Good afternoon. Our target is a TIGR02301 family protein from Chromatiaceae, and the sequence shown may be only one domain of it.

Target sequence: MRRIGLAAGLLLAAALAQAEPLDEQTGQLLVNAVEAAYALDLFNSRCRSDQSGRRTDNLNKELVSRFRMTVLDVQDDLFPEGYYRDAQARMQRDFLARLRAMGGCDGAKQARLRDELTRRYDTAMGEIAARP

The binder is a nanobody of 113 residues, and both chains are numbered straight through from their first residue.

Starting binder sequence: DVQLVESGGGLVQPGGSLRLSCAASESTFSNNFMAWYRQGPGEQRELVAVIFSDGDTAYADSVKGRFTISRDNAKNMVYLLMSNLRPEDTAVYYCNRGNVGPWGQGTQVTVSS

The structures and binding effects in this talk are computed, not measured.

The starting design sits mostly against helices of the target. In CDR1, the binder's Phe33 packs on the target's Asn60 and Thr70. In CDR2, Val50 and Phe52 lie against Val64, with Phe52 also on Lys61, while Asp54 and Asp56 each form a salt bridge with Lys61. In CDR3, Gly98 shares a backbone-to-backbone hydrogen bond with Leu72, and the backbone of Asn99 bonds to Gln88. The framework helps too: Tyr37 hydrogen-bonds to Thr70 and Asp73, and Trp103 packs on Tyr84. Each step makes one or two mutations in the best design so far, which I call the parent.

## Step 1: p.Phe52Trp/p.Asp54Gln

Both mutations are in CDR2. In the parent, Phe52 packs on the target's Lys61 and Val64, and Asp54 pairs with Lys61. The first mutation enlarges an aromatic side chain; the second swaps an acid for a neutral amide. The double mutant is expected to reduce affinity sharply, and the model finds no dependable placement for it. One likely factor is charge, since glutamine cannot form a salt bridge with Lys61. The parent stays.

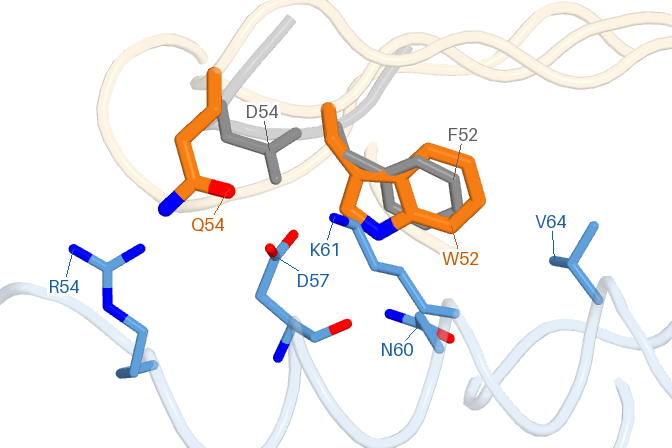
Gray old side chains, orange new ones and blue target residues show p.Phe52Trp/p.Asp54Gln, laid onto the earlier pose near Asn60, Lys61 and Val64. In every panel, a dashed line is a polar contact in that particular model; the text counts only contacts that most of the models share.

## Step 2: p.Phe33Ser/p.Gly98Leu

Now one mutation in CDR1 and one in CDR3. Phe33 covers the target's Asn60 and Thr70, and Gly98 bonds to Leu72 backbone to backbone. Serine is small and polar; leucine adds a side chain where there was none. This pair is far inferior by the score, and its binding mode is unsettled. Losing the aromatic surface at 33 probably hurts, though the pair cannot tell us how the blame divides. We keep the parent.

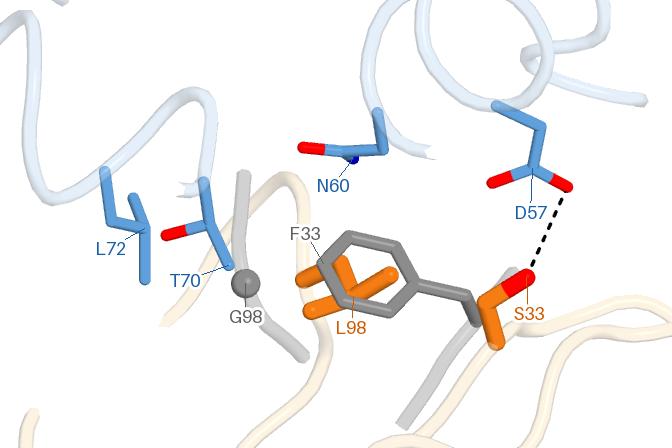
Close-up of p.Phe33Ser/p.Gly98Leu, with the target's Asn60, Thr70 and Leu72.

## Step 3: p.Asp54Gln/p.Val100Thr

Asp54 is again the salt-bridge partner of the target's Lys61. Val100, in CDR3, only brushes Leu72 and Gln88, and threonine gives it a similar size with a hydroxyl. The outcome is a much poorer predicted binder, without a trustworthy interface to inspect. Loss of the charge at 54 is a plausible contributor, but threonine's share is unknown. The parent is unchanged.

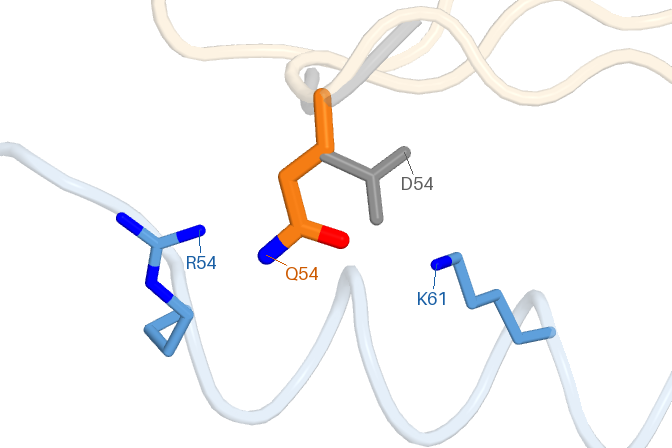
Close-up of p.Asp54Gln, laid onto the earlier pose beside the target's Arg54 and Lys61.

## Step 4: p.Asp54Gln/p.Gly101Thr

The same CDR2 mutation returns with a different partner. Gly101, late in CDR3, lightly meets the target's Tyr84 and Gln88, and threonine puts a branched side chain there. Predicted binding weakens greatly, and the model cannot place the variant with any certainty. The missing negative charge opposite Lys61 may again matter. Since p.Asp54Gln has not been seen alone, that remains a suspicion, and the parent holds.

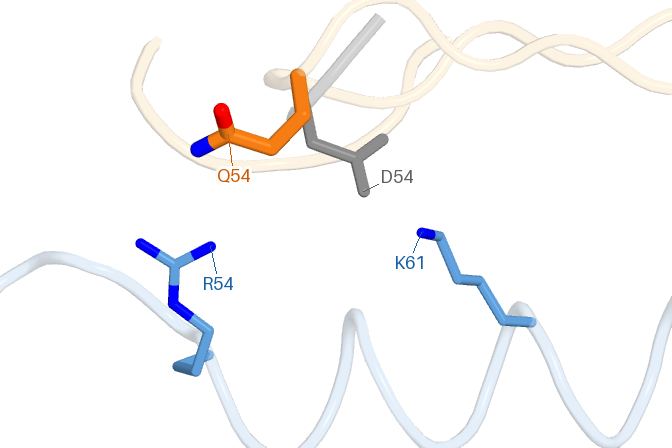
Close-up of p.Asp54Gln from this pair, laid onto the earlier pose beside the target's Arg54 and Lys61.

## Step 5: p.Phe33Asn/p.Asn96Leu

Back to Phe33 and its packing on the target's Asn60 and Thr70, this time with asparagine as the replacement. Asn96, in CDR3, makes only slight contact with Leu72, and leucine makes it nonpolar. By the score, the double mutant is far inferior to the parent, and its contacts cannot be read reliably. Asparagine, like serine before it, lacks the broad nonpolar face of phenylalanine, which may explain part of the loss. Nothing is carried forward.

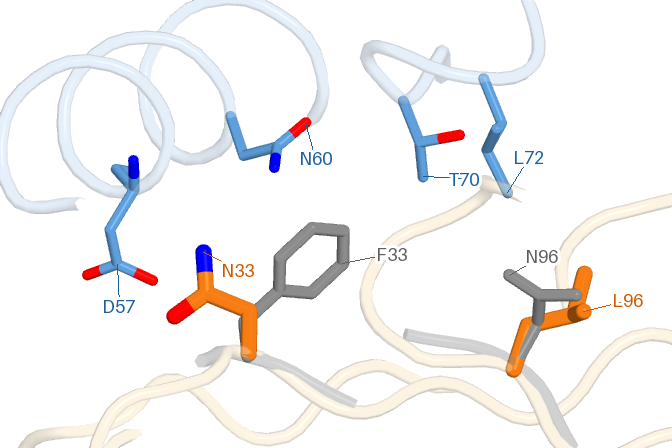
Close-up of p.Phe33Asn/p.Asn96Leu, laid onto the earlier pose near the target's Asn60, Thr70 and Leu72.

## Step 6: p.Ala58Glu/p.Val100Pro

Two lightly engaged positions change here. Ala58, in CDR2, grazes the target's Val64; Val100 grazes Leu72 and Gln88. Glutamate brings length and negative charge, while proline brings a rigid ring. The pair is expected to reduce affinity, a clear loss though not among the severe ones, and no firm interface emerges. A charged group beside nonpolar Val64 is a reasonable suspect. The parent remains the starting design.

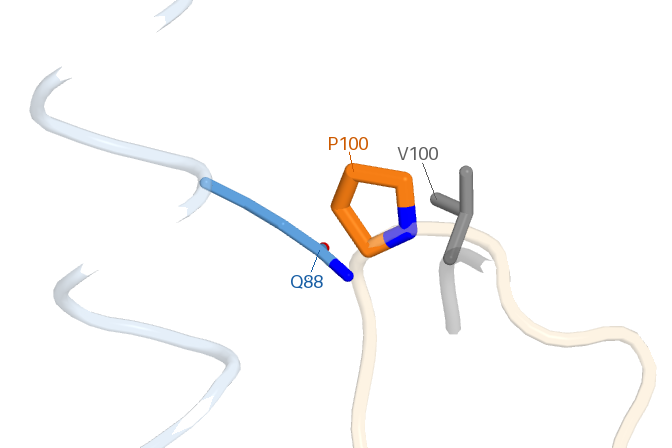
Close-up of p.Val100Pro, laid onto the earlier pose near the target's Gln88.

## Step 7: p.Ser53Tyr

A single mutation, so whatever happens belongs to it. Ser53, in CDR2, makes faint contact with the target's Arg54 and Asp57. Tyrosine is much larger, aromatic, and still carries a hydroxyl. This variant is superior by the score, by a clear margin. Tyr53 now packs firmly on Arg54 and Asp57, although Asn99 gives up its packing on Val71. The gain probably comes from the larger contact surface. The new parent carries p.Ser53Tyr.

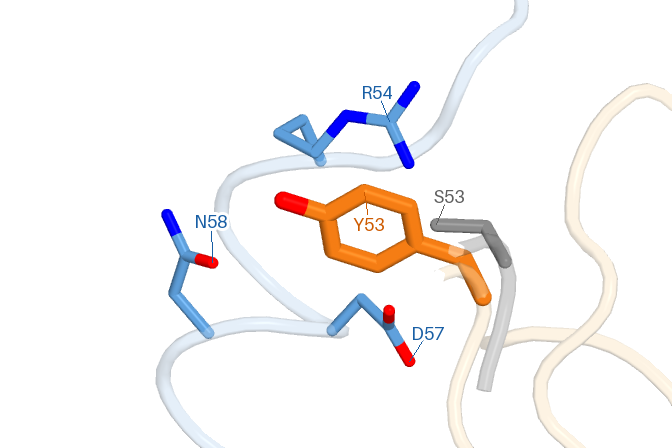
Close-up of p.Ser53Tyr with the target's Arg54, Asp57 and Asn58.

## Step 8: p.Phe33Trp

Phe33 still packs on the target's Asn60 and Thr70. This mutation, made alone, keeps the aromatic character and adds bulk. It is predicted to weaken binding severely, and the modelled arrangement is not one to rely on. The contacts offer no clear reason; the extra size may not be accommodated in this parent. We go on with p.Ser53Tyr alone.

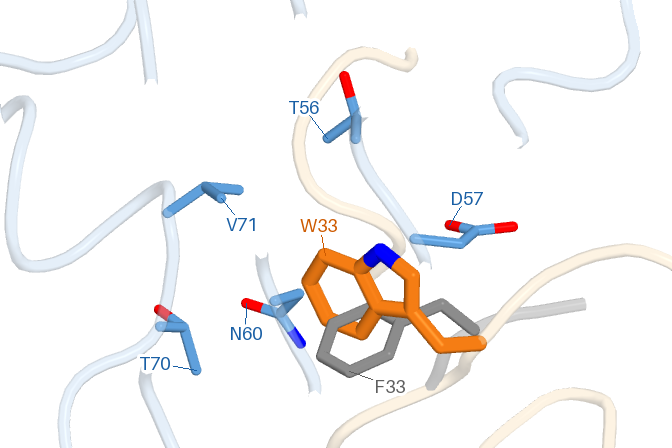
Close-up of p.Phe33Trp near the target's Asn60, Thr70 and Val71.

## Step 9: p.Asp56Tyr

Another single mutation. Asp56, in CDR2, both packs on the target's Lys61 and forms a salt bridge with it. Tyrosine offers an aromatic ring instead of a negative charge. The result is a far poorer predicted binder, with no well-defined pose. Here the change stands alone, and losing the charge opposite Lys61 is the likely reason. The parent does not move.

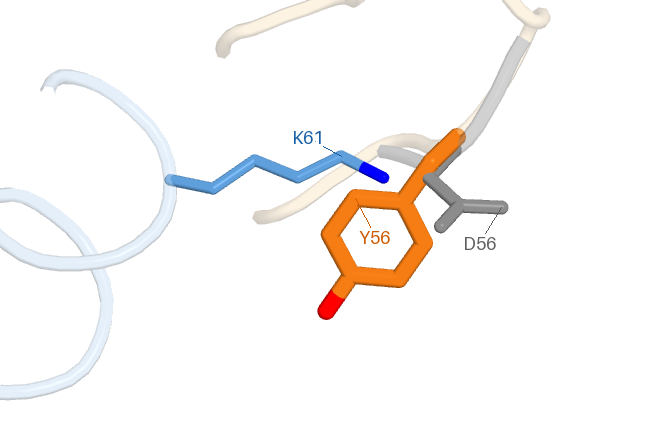
Close-up of p.Asp56Tyr, laid onto the earlier pose beside the target's Lys61.

## Step 10: p.Phe33Tyr/p.Phe52Met

Two phenylalanines change together. Phe33 packs on the target's Asn60 and Thr70; Phe52 now reaches Asn60, Lys61 and Val64. Tyrosine adds a hydroxyl to the ring, and methionine is nonpolar but not aromatic. Affinity is expected to fall steeply, and the complex has no reliable model. Swapping Phe52's flat ring for a flexible chain may cost contact, but the two effects cannot be separated. The parent survives.

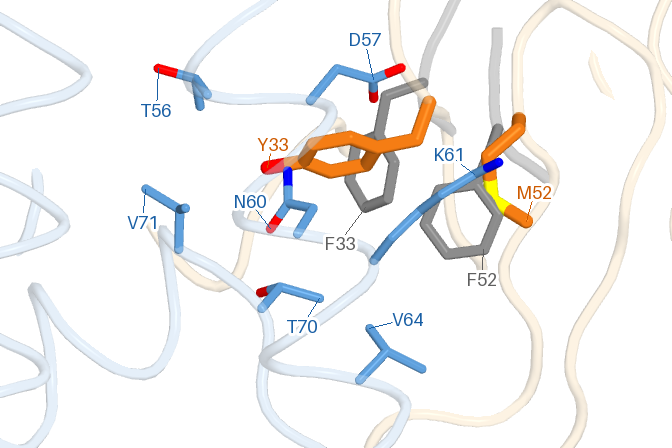
Close-up of p.Phe33Tyr/p.Phe52Met, laid onto the earlier pose near the target's Asn60, Lys61, Val64 and Thr70.

## Step 11: p.Asn31Arg/p.Asp54Trp

Asn31, in CDR1, lightly touches the target's Ser52 and Asp57, and Asp54 keeps its salt bridge with Lys61. Arginine introduces a positive charge; tryptophan removes a negative one and adds a large aromatic group. Compared with the parent, this pair is far inferior by the score, and its position on the target is uncertain. Tryptophan cannot replace the charge pairing with Lys61, which may be part of the problem. Neither mutation is kept.

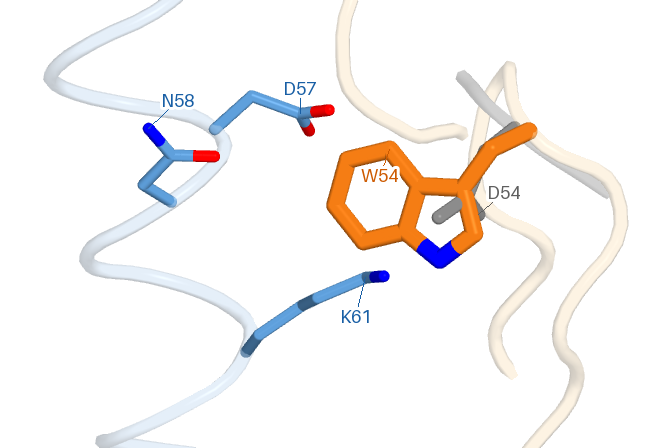
Close-up of p.Asp54Trp, laid onto the earlier pose near the target's Asp57, Asn58 and Lys61.

## Step 12: p.Phe52Asp/p.Asp54Gln

In effect, the acid moves along CDR2. Phe52 packs on the target's Asn60, Lys61 and Val64, while Asp54 pairs with Lys61. Could an aspartate at 52 make up for the one lost at 54? The computed answer is a drastic weakening, with no convincing placement. Aspartate lacks the nonpolar surface that phenylalanine offers Val64, a likely part of the cost. The parent still carries only p.Ser53Tyr.

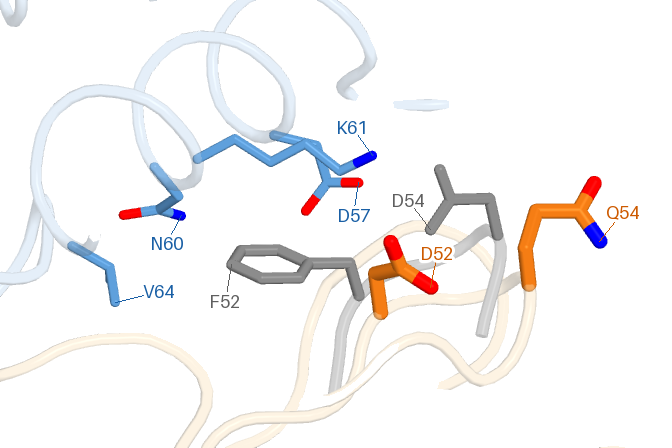
Close-up of p.Phe52Asp/p.Asp54Gln, laid onto the earlier pose near the target's Asn60, Lys61 and Val64.

## Step 13: p.Phe29Ser/p.Phe33Trp

Tryptophan returns at 33, now with a second CDR1 mutation. Phe29 has no steady contact with the target, and Phe33 packs on Asn60 and Thr70. The double mutant is predicted to strengthen binding greatly. The pose shifts: Trp33 covers Asn60, Thr70, Val71 and Leu72, Asp1 gains a salt bridge with Arg85, and both Asn96 and the backbone of Gly101 hydrogen-bond to Tyr84. Asn99 loses its packing on Thr56. Tryptophan's larger surface probably helps in this setting, but it failed alone, and p.Phe29Ser is untested alone. Both mutations join p.Ser53Tyr in the parent.

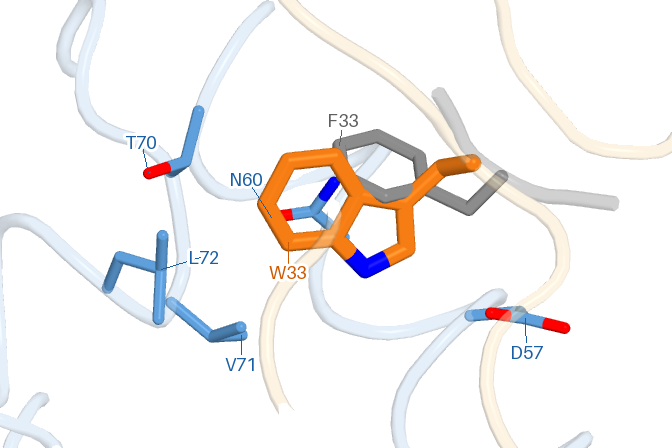
Close-up of p.Phe33Trp from this pair, with the target's Asn60, Thr70, Val71 and Leu72.

## Step 14: p.Asn32Tyr/p.Gly98Pro

Asn32, in CDR1, lightly meets the target's Ser52 and Asp57. Gly98 has similarly loose contact with Leu72, Tyr84 and Gln88. One mutation adds an aromatic ring, the other a rigid one. Together they make a far poorer predicted binder, and the model is unsure where it sits. Proline's stiffness may not suit this part of CDR3, though p.Asn32Tyr could share the blame. The parent is retained.

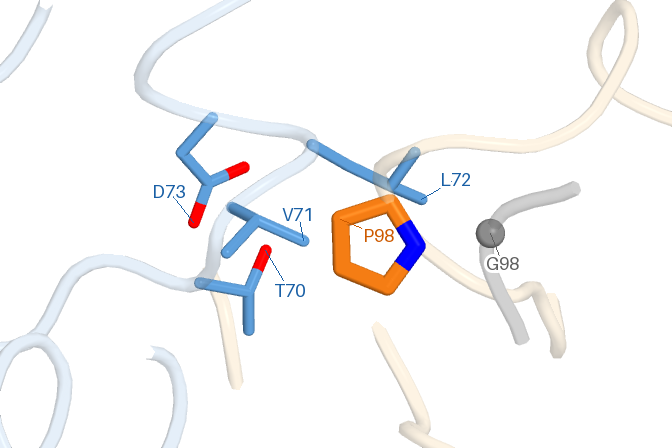
Close-up of p.Gly98Pro, laid onto the earlier pose near the target's Thr70, Val71, Leu72 and Asp73.

## Step 15: p.Phe52Leu/p.Tyr53Phe

Phe52 packs on the target's Lys61 and Val64. Its neighbour Tyr53 packs on Arg54 and Asp57 and now also hydrogen-bonds to Asn58. Leucine gives up the aromatic ring; phenylalanine gives up only a hydroxyl. For such modest changes, the predicted loss of affinity is very large, and no stable interface is modelled. Phenylalanine cannot keep the side-chain hydrogen bonding of tyrosine, a possible factor beside the smaller residue at 52. The parent keeps both aromatics.

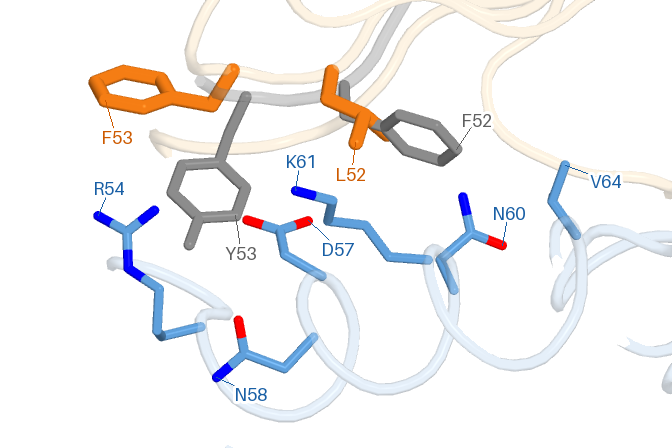
Close-up of p.Phe52Leu/p.Tyr53Phe, laid onto the earlier pose near the target's Arg54, Asp57, Asn58, Lys61 and Val64.

## Step 16: p.Val100Asn/p.Gly101Glu

Both residues are in CDR3, and both work through their backbones: Val100 hydrogen-bonds to the target's Arg85, and Gly101 to Tyr84. The mutations add a polar side chain and an acidic one. This pair is a better predicted binder, by a plain margin. Asn100 now reaches Arg85 with a side-chain hydrogen bond, and Glu101 preserves the backbone bond to Tyr84, while Asp1 loses its salt bridge with Arg85. A polar side chain facing Arg85 plausibly helps, but the pair does not separate the two contributions. Both mutations enter the parent.

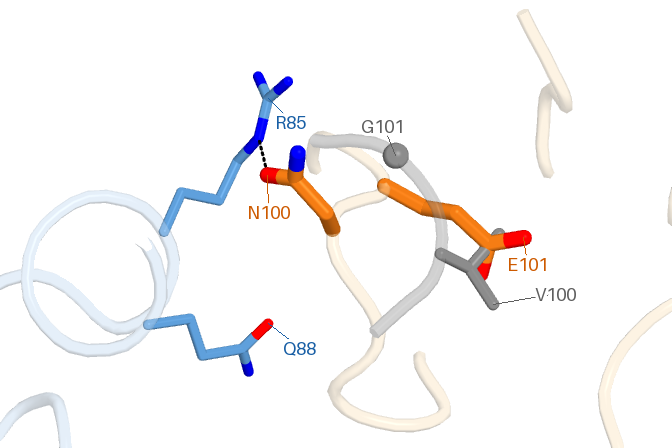
Close-up of p.Val100Asn/p.Gly101Glu with the target's Arg85 and Gln88.

## Step 17: p.Asn32Gly/p.Gly98Asn

Asn32 lightly touches the target's Asp57, and Gly98 hydrogen-bonds to Gln88 through its backbone. Glycine removes one side chain, and asparagine adds another. The double mutant is far inferior by the score, with no interface clear enough to interpret. A side chain at 98 may be unwelcome, but the paired change leaves this open. The parent stands.

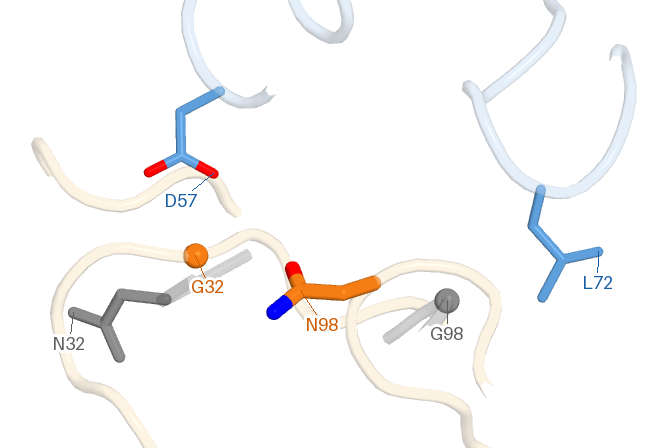
Close-up of p.Asn32Gly/p.Gly98Asn, laid onto the earlier pose near the target's Asp57 and Leu72.

## What this target wants

The best design overall is the parent from step 16, carrying p.Phe29Ser/p.Phe33Trp/p.Ser53Tyr/p.Val100Asn/p.Gly101Glu. It is predicted to bind far better than the starting design.

Final binder sequence: DVQLVESGGGLVQPGGSLRLSCAASESTSSNNWMAWYRQGPGEQRELVAVIFYDGDTAYADSVKGRFTISRDNAKNMVYLLMSNLRPEDTAVYYCNRGNNEPWGQGTQVTVSS

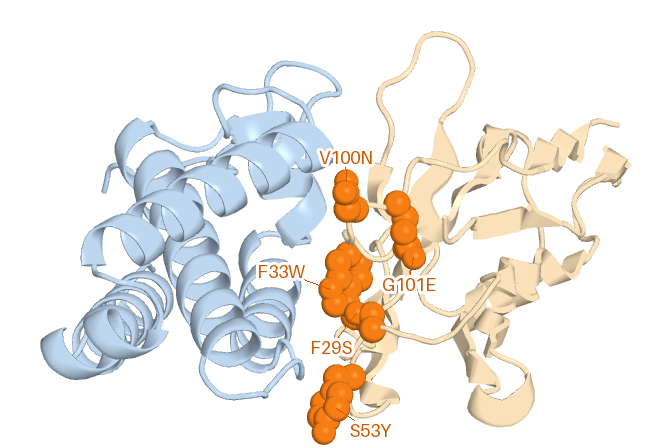
The whole final complex, with the target in pale blue, the binder in pale orange and the side chains that differ from the start as orange spheres.

The predictions favor a binder that combines aromatic surface with well-placed negative charge. At 33, they favor tryptophan over the target's Asn60, Thr70 and Val71, but it has succeeded only alongside serine at 29. At 52, keep phenylalanine against Lys61 and Val64; each replacement scored much worse, though always with a partner mutation. At 53, tyrosine is the clearest gain, because it was tested alone.

Lys61 appears to want acids. Keep Asp56, whose loss alone was costly by the score, and keep Asp54 too, with the caution that it was only ever changed in pairs.

In CDR3, leave Gly98 as it is: leucine, proline and asparagine all accompanied large predicted losses, again in pairs. Asparagine at 100 with glutamate at 101 suits the region around Arg85 and Tyr84, whereas threonine at either position, or proline at 100, appeared only in designs predicted to be weaker. Above all, avoid trading away the charges facing Lys61 or the aromatic surface at 33 and 52, and judge tryptophan at 33 together with its neighbours.